# Interface edits in a nanobody designed against YoeB

The starting design was a 113-residue nanobody (VHH), and modeling found no reliable way to seat it on its target, the endoribonuclease YoeB from Cyanobacteriota. All structures and binding outcomes here were predicted from modeled complexes, not measured.

Target sequence: MPKGKKRKNKKQPPSSESNQPSSYSLAPVFHEQFKEDLRWWAANNQKIYDKVFDLIEDILDGDPFTGKGHPEPLKYMNYSGVWSRRIDQEHRIVYRVHNQKIHFLQGRYHY

Starting nanobody: QVQLVESGGGLVQPGRSLRLSCAASGYTISREMMAWYRQAPGKQRELVASILVGGITFYADSVKGRFTISRDNGKNTVYLQMNSLKPEDTAVYYCNVVLRDYWGQGTQVTVSS

Predicted starting complex, target first:
């Protein structure tokens, strides 16, 4: 069951009966490109750095498929479970929900 | 100069508790992803717990329900509360700033009768 200690209005399309408890969240995996992107934001734009972490935590805090930043699936990647969240006009977070983990792949530029 | 100084380790009996502290100086950690790792003799260093900027936490399966990571940004310090300690928790515990790969020198925790 969907519980929500966090996401109150999640209603994502792919499934409807995952049914998980309140502090239930998938473990993050931060890939090296994503960490490099975060370091770049930390050095070059603190406001975007803070927004990227707000989005990371929104993704991790409940339903990774709904929430802030206009979640959208990425179909050109040839992998299932790849999604984006909008940072601004130019930049996106790209992440993949796979094998009970959330892989953060990229946090700079648009796809 | 960035320093992370772990403290609070020691020798304790099984079932007891310890609270580790990691005080950072020369670097503000309030907007950093922080982690505790441990390394027992002859074993690889392993992730124990992590805490993200907004307070979301993750734990190794071996410590879930017994350990709690937290932080006090006003003191620039991260904590690891370790309850119900077992001999298998014996290790040197290290504090880490994940994105910068900054490490402390470690504090020894020994759980033995």
């Amino acid at each position: 069951m969907p519980k929500g200690k966090k996401r109150k209005n999640k209603k994502q399309p792919p499934s409807s009966e995952s049914n998980q408890p309140s502090s239930y969240s998938l473990a993050p995996v931060f890939h090296e490109q994503f960490k490099e992107d975060l370091r770049w934001w930390a050095a070059n734009n603190q406001k975007i750095y803070d927004k990227v972490f707000d989005l990371i935590e929104d993704i991790l805090d409940g339903d990774p498929f709904t929430g802030k930043g206009h979640p959208e699936p990425l179909k050109y990647m040839n992998y299932s479970g790849v999604w984006s969240r909008r940072i601004d006009q130019e930049h996106r977070i790209v992440y993949r929900v796979h094998n009970q983990k959330i892989h953060f792949l990229q946090g700079r530029y648009h796809y | 100069q960035v320093q992370l100084v772990e403290s609070g380790g020691g020798l304790v009996q099984p079932g007891r508790s310890l609270r580790l502290s990691c005080a950072a100086s020369g670097y503000t950690i309030s907007r950093e992803m922080m982690a505790w790792y441990r390394q027992a003799p002859g074993k690889q260093r392993e992730l124990v717990a992590s805490i993200l900027v907004g307070g979301i936490t993750f734990y190794a399966d071996s410590v879930k329900g017994r350990f709690t990571i937290s932080r006090d940004n006003g003191k620039n310090t991260v904590y690891l509360q370790m309850n119900s300690l077992k001999p298998e928790d014996t290790a040197v515990y290290y504090c880490n700033v994940v994105l910068r790969d900054y490490w402390g020198q470690g504090t020894q925790v020994t759980v033995s009768s």

Residues are numbered sequentially along each chain, without an antibody numbering scheme. Each mutant was compared with the parent sequence, meaning the best design up to that point.

## 1. G54Y+L99E

The G54Y+L99E mutant came out behind in the prediction. It added an aromatic ring to the binder's CDR2 and a negative charge to CDR3. Like the parent sequence, it had no dependable placement, so contacts could not explain the result.

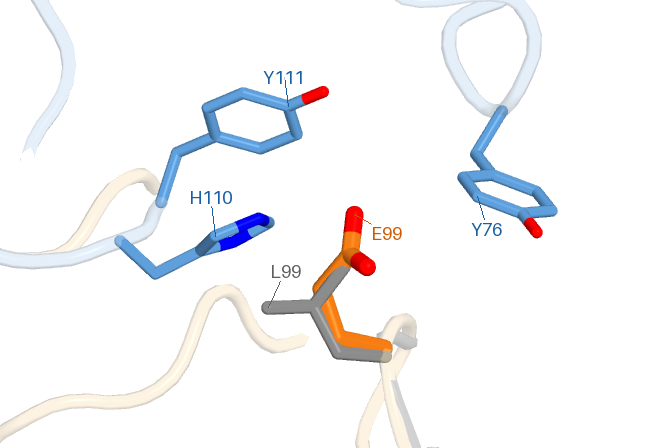
L99E near target Tyr76, His110 and Tyr111, with the old binder laid onto the new pose (old side chain gray, new one orange, target residues blue). Throughout, dashed lines are the polar contacts of just the one model drawn; the text counts only contacts that most of the models share.

## 2. L52W

L52W also finished behind in the prediction. Replacing this CDR2 leucine with a bulky indole left the binding mode unresolved, with no trustworthy contacts to interpret. The starting design remained the parent sequence.

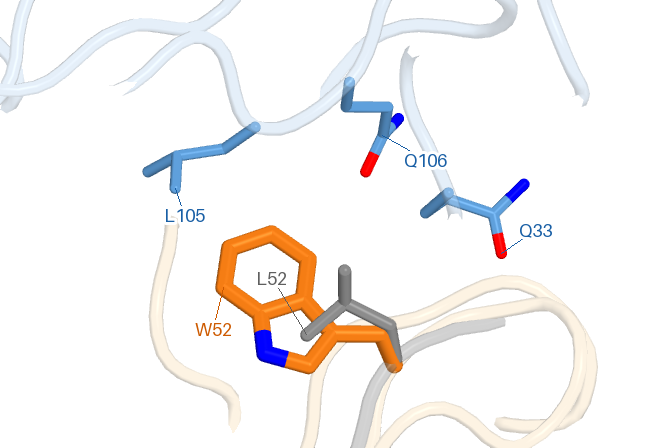
L52W near target Gln33, Leu105 and Gln106, with the old binder laid onto the new pose.

## 3. G54K+I56L

With G54K+I56L, the prediction put the mutant far ahead, and it became the parent sequence. A well-defined complex now appeared, with CDR2 against an acidic, helical surface. Binder Lys54 formed a salt bridge with target Asp54 and packed against Phe53 and Glu57. Binder Leu56 lay against target Glu57, Leu60 and Asp61, and both new residues hydrogen-bonded to Glu57 through their backbones. A complementary charge and added nonpolar contact plausibly anchored the loop, though the two edits were not separated.

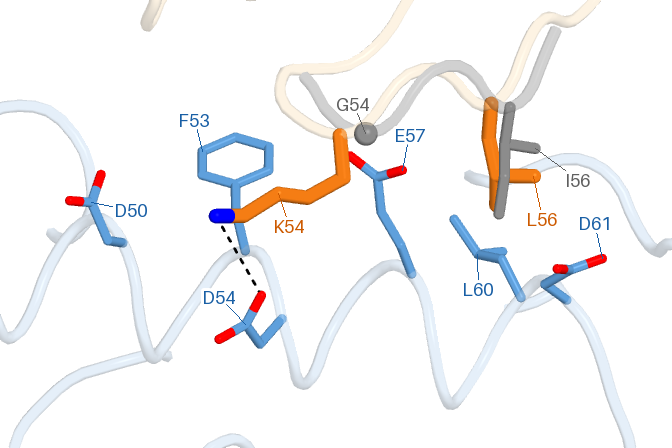
G54K and I56L with target Asp50, Phe53, Asp54, Glu57, Leu60 and Asp61.

## 4. L99V

L99V came out ahead in the prediction and was carried forward. In CDR3, Leu99 had packed against target Lys35 and Leu38. Valine exchanged the Lys35 contact for one with Phe30 and kept the backbone hydrogen bond to Arg39. Binder Phe58 also reached target Ser25 and Leu26, although binder Asp101 moved near the like-charged target Glu32. The shorter hydrophobic side chain may have let the loop settle more comfortably.

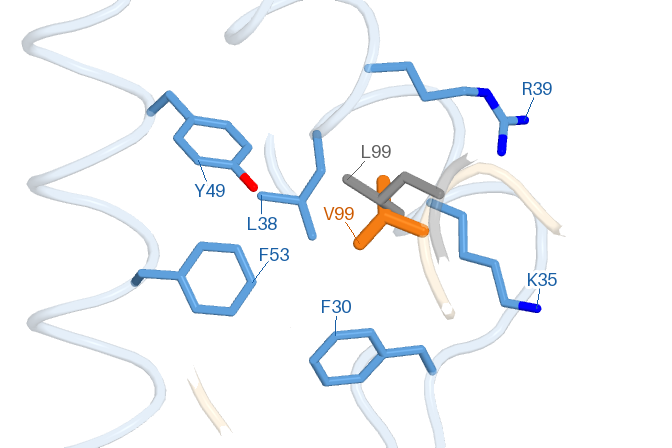
L99V with target Phe30, Lys35, Leu38, Arg39, Tyr49 and Phe53.

## 5. L56I+D101Q

The prediction placed L56I+D101Q far behind the parent sequence. Binder Ile56, branched closer to the backbone than leucine, touched target Glu57 and Asp61 but lost Leu60. In CDR3, neutral Gln101 removed the repulsion from target Glu32 but gave up the salt bridge to Lys35, only grazing that residue and Arg39. Either the hydrophobic contact or the ion pair could have been the costly loss.

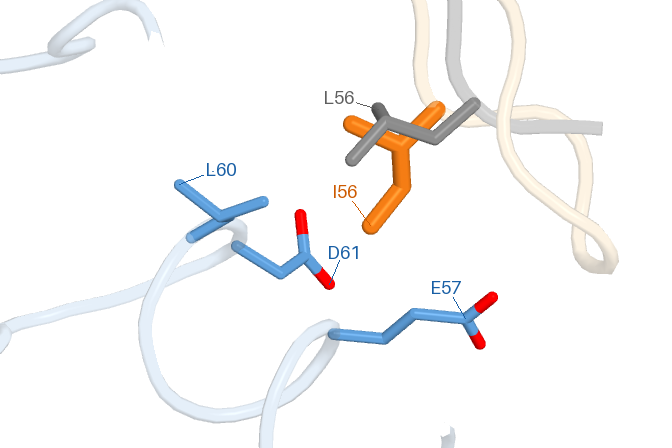
L56I with target Glu57, Leu60 and Asp61.

## 6. K54R+V98Y

K54R+V98Y fell behind in the prediction. Binder Arg54 preserved the salt bridge to target Asp54, and Tyr98 in CDR3 packed against target Phe30 and Lys35, which valine had only brushed. However, binder Val99 lost target Phe30, and Arg31 in CDR1 lost its backbone hydrogen bond to target Tyr49. The larger side chains may have shifted neighboring contacts.

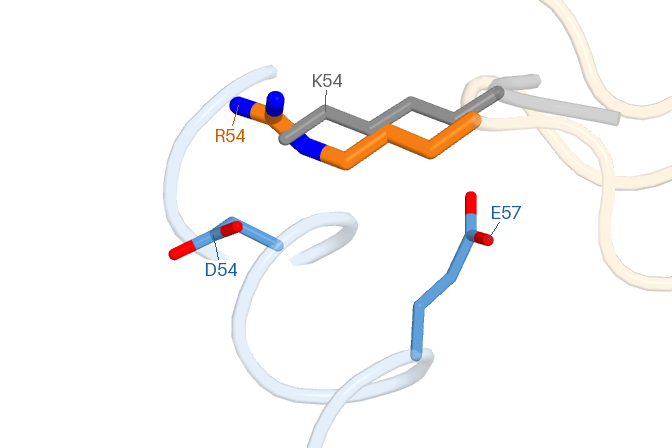
K54R with target Asp54 and Glu57.

## 7. L52F+K54W

L52F+K54W came out about level in the prediction, and the parent sequence was retained. Binder Leu52 had packed only against target Glu57, whereas phenylalanine also reached Phe30, Phe53, Ile56 and Leu60. Binder Trp54 gave up the salt bridge but spread over target Asp50, Phe53, Asp54 and Glu57, hydrogen-bonding to the Asp50 backbone. These gains may have been offset by that lost ion pair and by reduced packing at binder Phe58 and Val99.

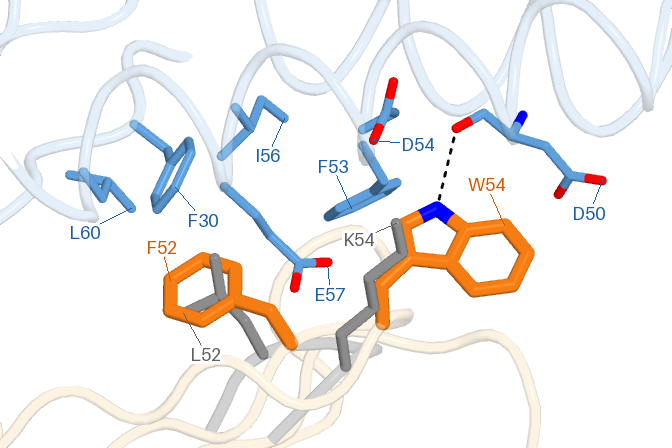
L52F and K54W with target Phe30, Asp50, Phe53, Asp54, Ile56, Glu57 and Leu60.

## 8. F58Y+V99F

F58Y+V99F trailed far behind in the prediction. In CDR2, Phe58 had covered target Ser25 through Pro28 as well as Leu60, but the more polar tyrosine kept only Ala27 and Pro28. Binder Phe99 reached widely, adding target Phe34, Lys35, Tyr49 and Phe53. Yet its backbone hydrogen bond to Arg39 disappeared, as did the salt bridge from binder Asp101, suggesting that the ring displaced CDR3.

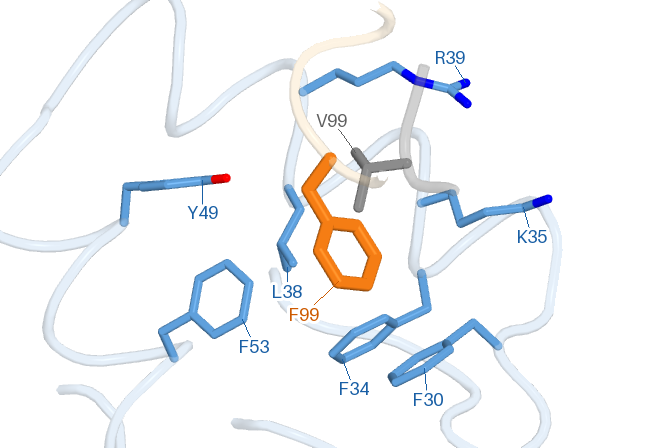
V99F with target Phe30, Phe34, Lys35, Leu38, Arg39, Tyr49 and Phe53.

## 9. R31Y+L52K

For R31Y+L52K, the predicted outcome was far behind the parent sequence, and the complex could no longer be placed reliably. Binder Arg31 had formed a salt bridge with target Asp50, which tyrosine cannot reproduce. Binder Lys52 put a charge where leucine had offered nonpolar packing against target Glu57. Either edit could have unseated the binder.

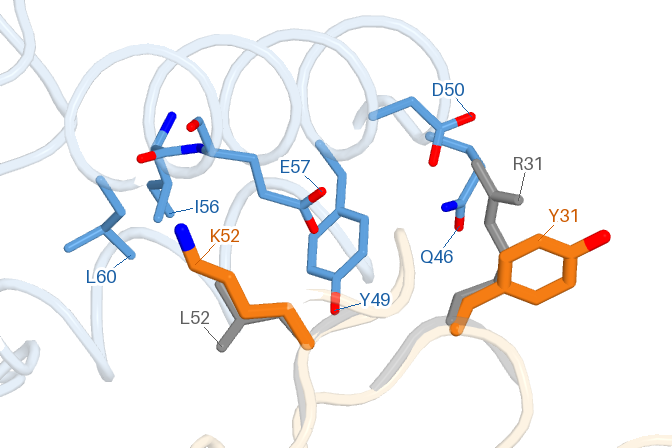
R31Y and L52K laid onto the parent pose, with target Gln46, Tyr49, Asp50, Ile56, Glu57 and Leu60.

## 10. L52F+V53T

The L52F+V53T mutant ended behind in the prediction. Binder Phe52 again spread across the hydrophobic patch, this time including target Pro28, while binder Phe58 lost target Ser25, Leu26 and Leu60. Binder Thr53 kept valine's packing on target Phe53 and its backbone hydrogen bond to Glu57. The two binder rings may have competed for space, or the new hydroxyl may have suited its aromatic neighbor poorly.

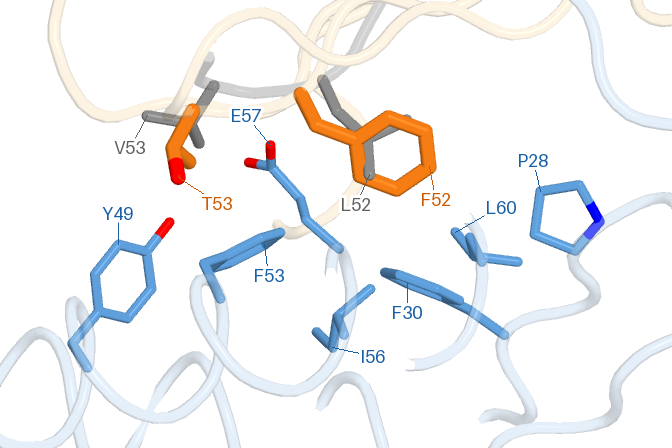
L52F and V53T with target Pro28, Phe30, Tyr49, Phe53, Ile56, Glu57 and Leu60.

## 11. F58W+V99R

F58W+V99R came out far behind in the prediction. Binder Trp58 gained a hydrogen bond to the backbone of target Leu26 but lost Leu60. Binder Arg99 left target Phe30, reached Ala42 and hydrogen-bonded to Tyr49. The contacts alone did not explain so large a drop, although a positive charge beside target Leu38 and Arg39 was probably unfavorable.

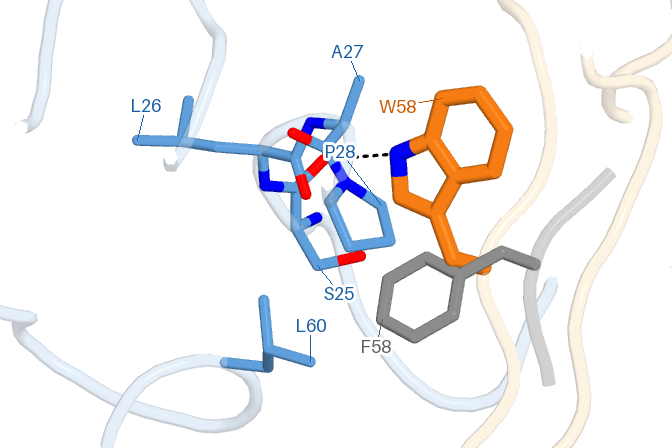
F58W with target Ser25, Leu26, Ala27, Pro28 and Leu60.

## 12. K54G+V99F

The prediction left K54G+V99F far behind. Binder Gly54 kept the backbone hydrogen bond to target Glu57 but had no side chain for packing or for the salt bridge to Asp54. Binder Phe99 again made broad hydrophobic contact while losing its hydrogen bond to target Arg39. The added surface apparently did not make up for the lost anchors.

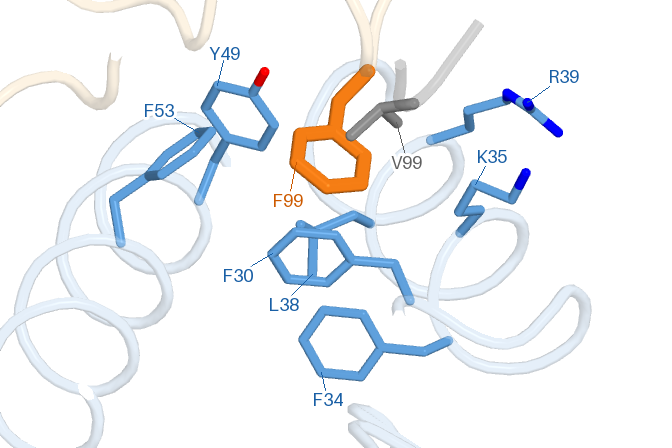
V99F with target Phe30, Phe34, Lys35, Leu38, Arg39, Tyr49 and Phe53.

## 13. M33F+L52K

M33F+L52K landed far behind in the prediction, without a credible binding mode. In CDR1, flexible Met33 had fitted against target Phe30 and Phe53, where a rigid ring might be harder to accommodate. Both mutants carrying binder Lys52 had now lost their placement, which cast suspicion on the lysine without isolating it.

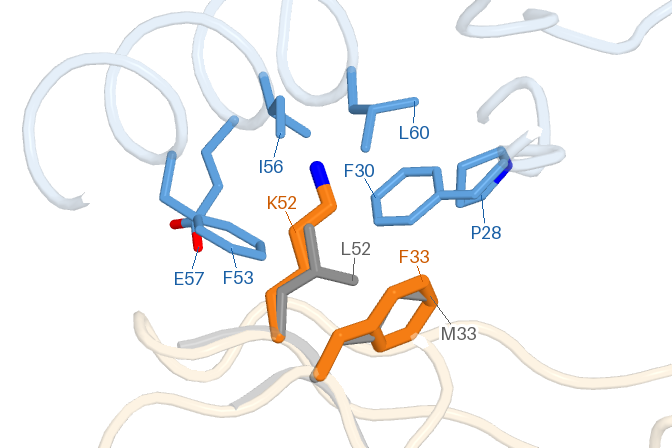
M33F and L52K laid onto the parent pose, with target Pro28, Phe30, Phe53, Ile56, Glu57 and Leu60.

## 14. L52I+F58Y

L52I+F58Y was predicted to finish far behind the parent sequence. Binder Ile52 packed against target Phe53 instead of Glu57, and neighboring Val53 lost its backbone hydrogen bond to Glu57. Binder Tyr58 again touched only target Ala27 and Pro28. Altered branching may have disturbed the CDR2 backbone, but the tyrosine could also have been responsible.

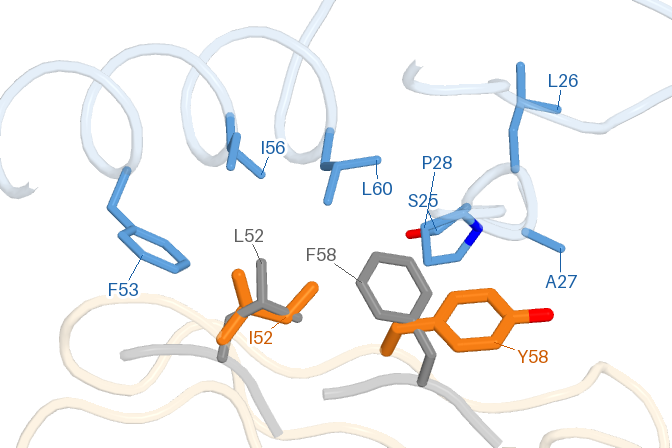
L52I and F58Y with target Ser25 through Pro28, Phe53, Ile56 and Leu60.

## 15. V98M+D101I

V98M+D101I dropped far behind in the prediction. Binder Met98 made fuller contact with target Phe30, while Val99 lost its own. Binder Ile101 merely skimmed target Arg39 and could not pair with Lys35. As with D101Q, removing the acid accompanied a large decline, suggesting that its salt bridge outweighed the repulsion from target Glu32.

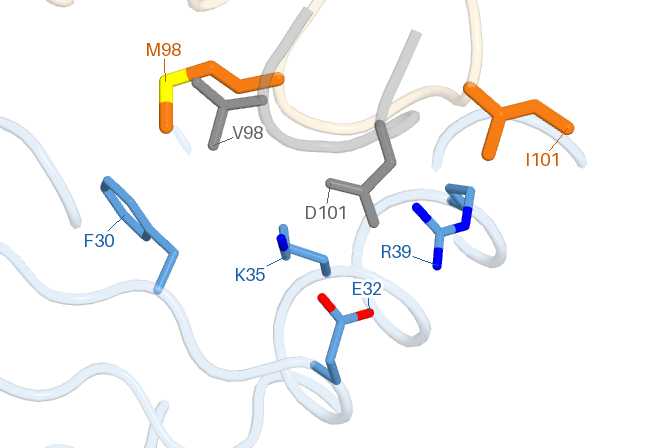
V98M and D101I with target Phe30, Glu32, Lys35 and Arg39.

## 16. K54H+F58L

K54H+F58L came out ahead in the prediction and became the parent sequence. Binder His54 traded the salt bridge for a hydrogen bond to the backbone of target Asp50 and packing against Asp50, Phe53, Asp54 and Glu57. Binder Leu58 retained only target Pro28. Meanwhile, binder Leu52 gained target Phe53, Val53 gained target Tyr49, and Gly55 added a backbone hydrogen bond to target Glu57. CDR2 appeared to sit more snugly on the helix, though neither edit could be credited alone.

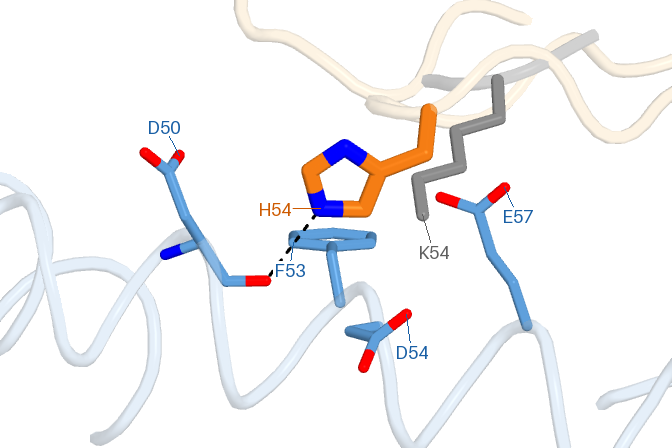
K54H with target Asp50, Phe53, Asp54 and Glu57.

## 17. L52R

On its own, L52R put the mutant far behind in the prediction and left its placement uncertain. Binder Leu52 had packed against target Phe53 and Glu57. Together with the lysine mutants, this suggested that a long, charged side chain was poorly tolerated beside the hydrophobic patch, despite the nearby acid.

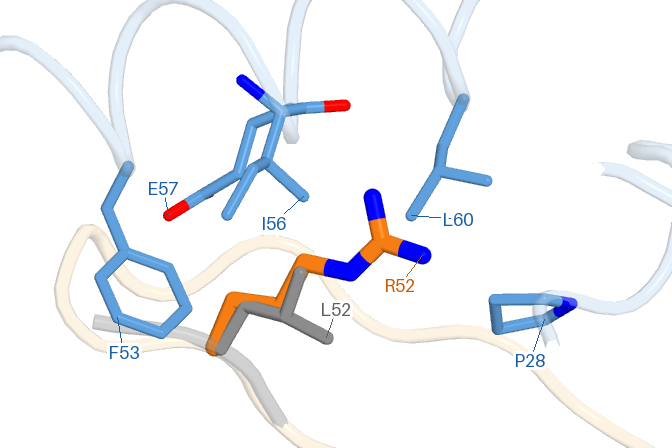
L52R laid onto the parent pose, with target Pro28, Phe53, Ile56, Glu57 and Leu60.

## 18. L52F+V99K

The L52F+V99K mutant came out far behind in the prediction, and it docked differently. Binder Phe52 left target Phe53 and Glu57 for Leu74, Met77 and Tyr111. Binder Lys99 left target Leu38 and Arg39 to pack on Tyr76 and hydrogen-bond to the Tyr111 backbone. Earlier Phe52 mutants had stayed at the original site, so the lysine seemed the likelier cause.

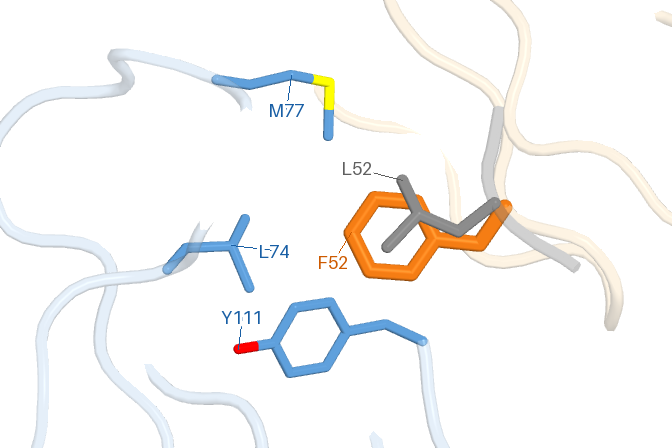
L52F with target Leu74, Met77 and Tyr111, with the old binder laid onto the new pose.

## 19. H54G+V99F

H54G+V99F finished far behind in the prediction. Glycine removed the packing of binder His54 and its hydrogen bond to target Asp50, and binder Gly55 lost its bond to target Glu57. Binder Phe99 added contacts and this time kept its hydrogen bond to target Arg39, but the salt bridge from binder Asp101 to target Lys35 broke. Both loops thus lost polar anchors.

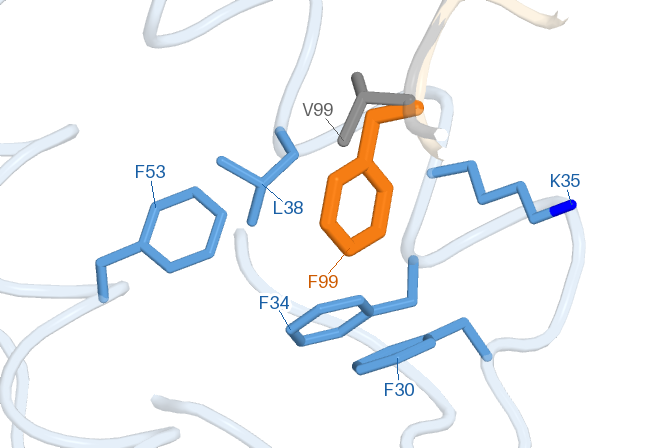
V99F with target Phe30, Phe34, Lys35, Leu38 and Phe53, with the old binder laid onto the new pose.

## The resulting design and the target's preferences

The best design was mutant 16, which carried G54H+I56L+F58L+L99V relative to the start. It came out far ahead of the starting design in the prediction, with a confidently modeled interface.

Final nanobody: QVQLVESGGGLVQPGRSLRLSCAASGYTISREMMAWYRQAPGKQRELVASILVHGLTLYADSVKGRFTISRDNGKNTVYLQMNSLKPEDTAVYYCNVVVRDYWGQGTQVTVSS

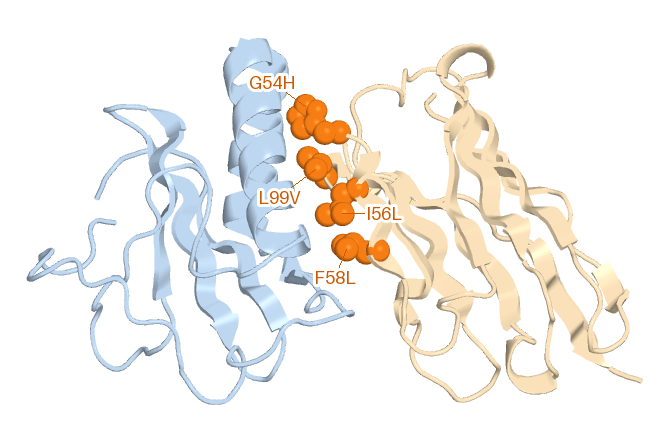
The whole final complex, with the target pale blue, the binder pale orange and side chains that differ from the start as orange spheres.

The predictions favored a CDR2 laid along the target's acidic helix, with the backbone of binder residues 53 to 56 hydrogen-bonded to Glu57. Binder position 54 did best with a side chain that engaged that helix, either lysine pairing with target Asp54 or histidine packing and bonding to Asp50. Moderately sized hydrophobic residues completed this face: binder Met33, Leu52 and Val53 against target Phe53, Leu56 against Leu60, and Leu58 against Pro28.

In CDR3, the predictions favored a compact valine at position 99, against target Leu38 and Arg39. Two salt bridges flanked the hydrophobic center, from binder Arg31 to target Asp50 and from binder Asp101 to target Lys35.

The predictions argued against positive charge at binder position 52, charge or an aromatic ring at 99, glycine at 54, tyrosine at 58, and loss of either flanking salt bridge, although most of this evidence came from paired edits. Larger side chains often touched more of the target without improving predicted binding, and the favored design was one in which modest side chains left the polar anchors in place.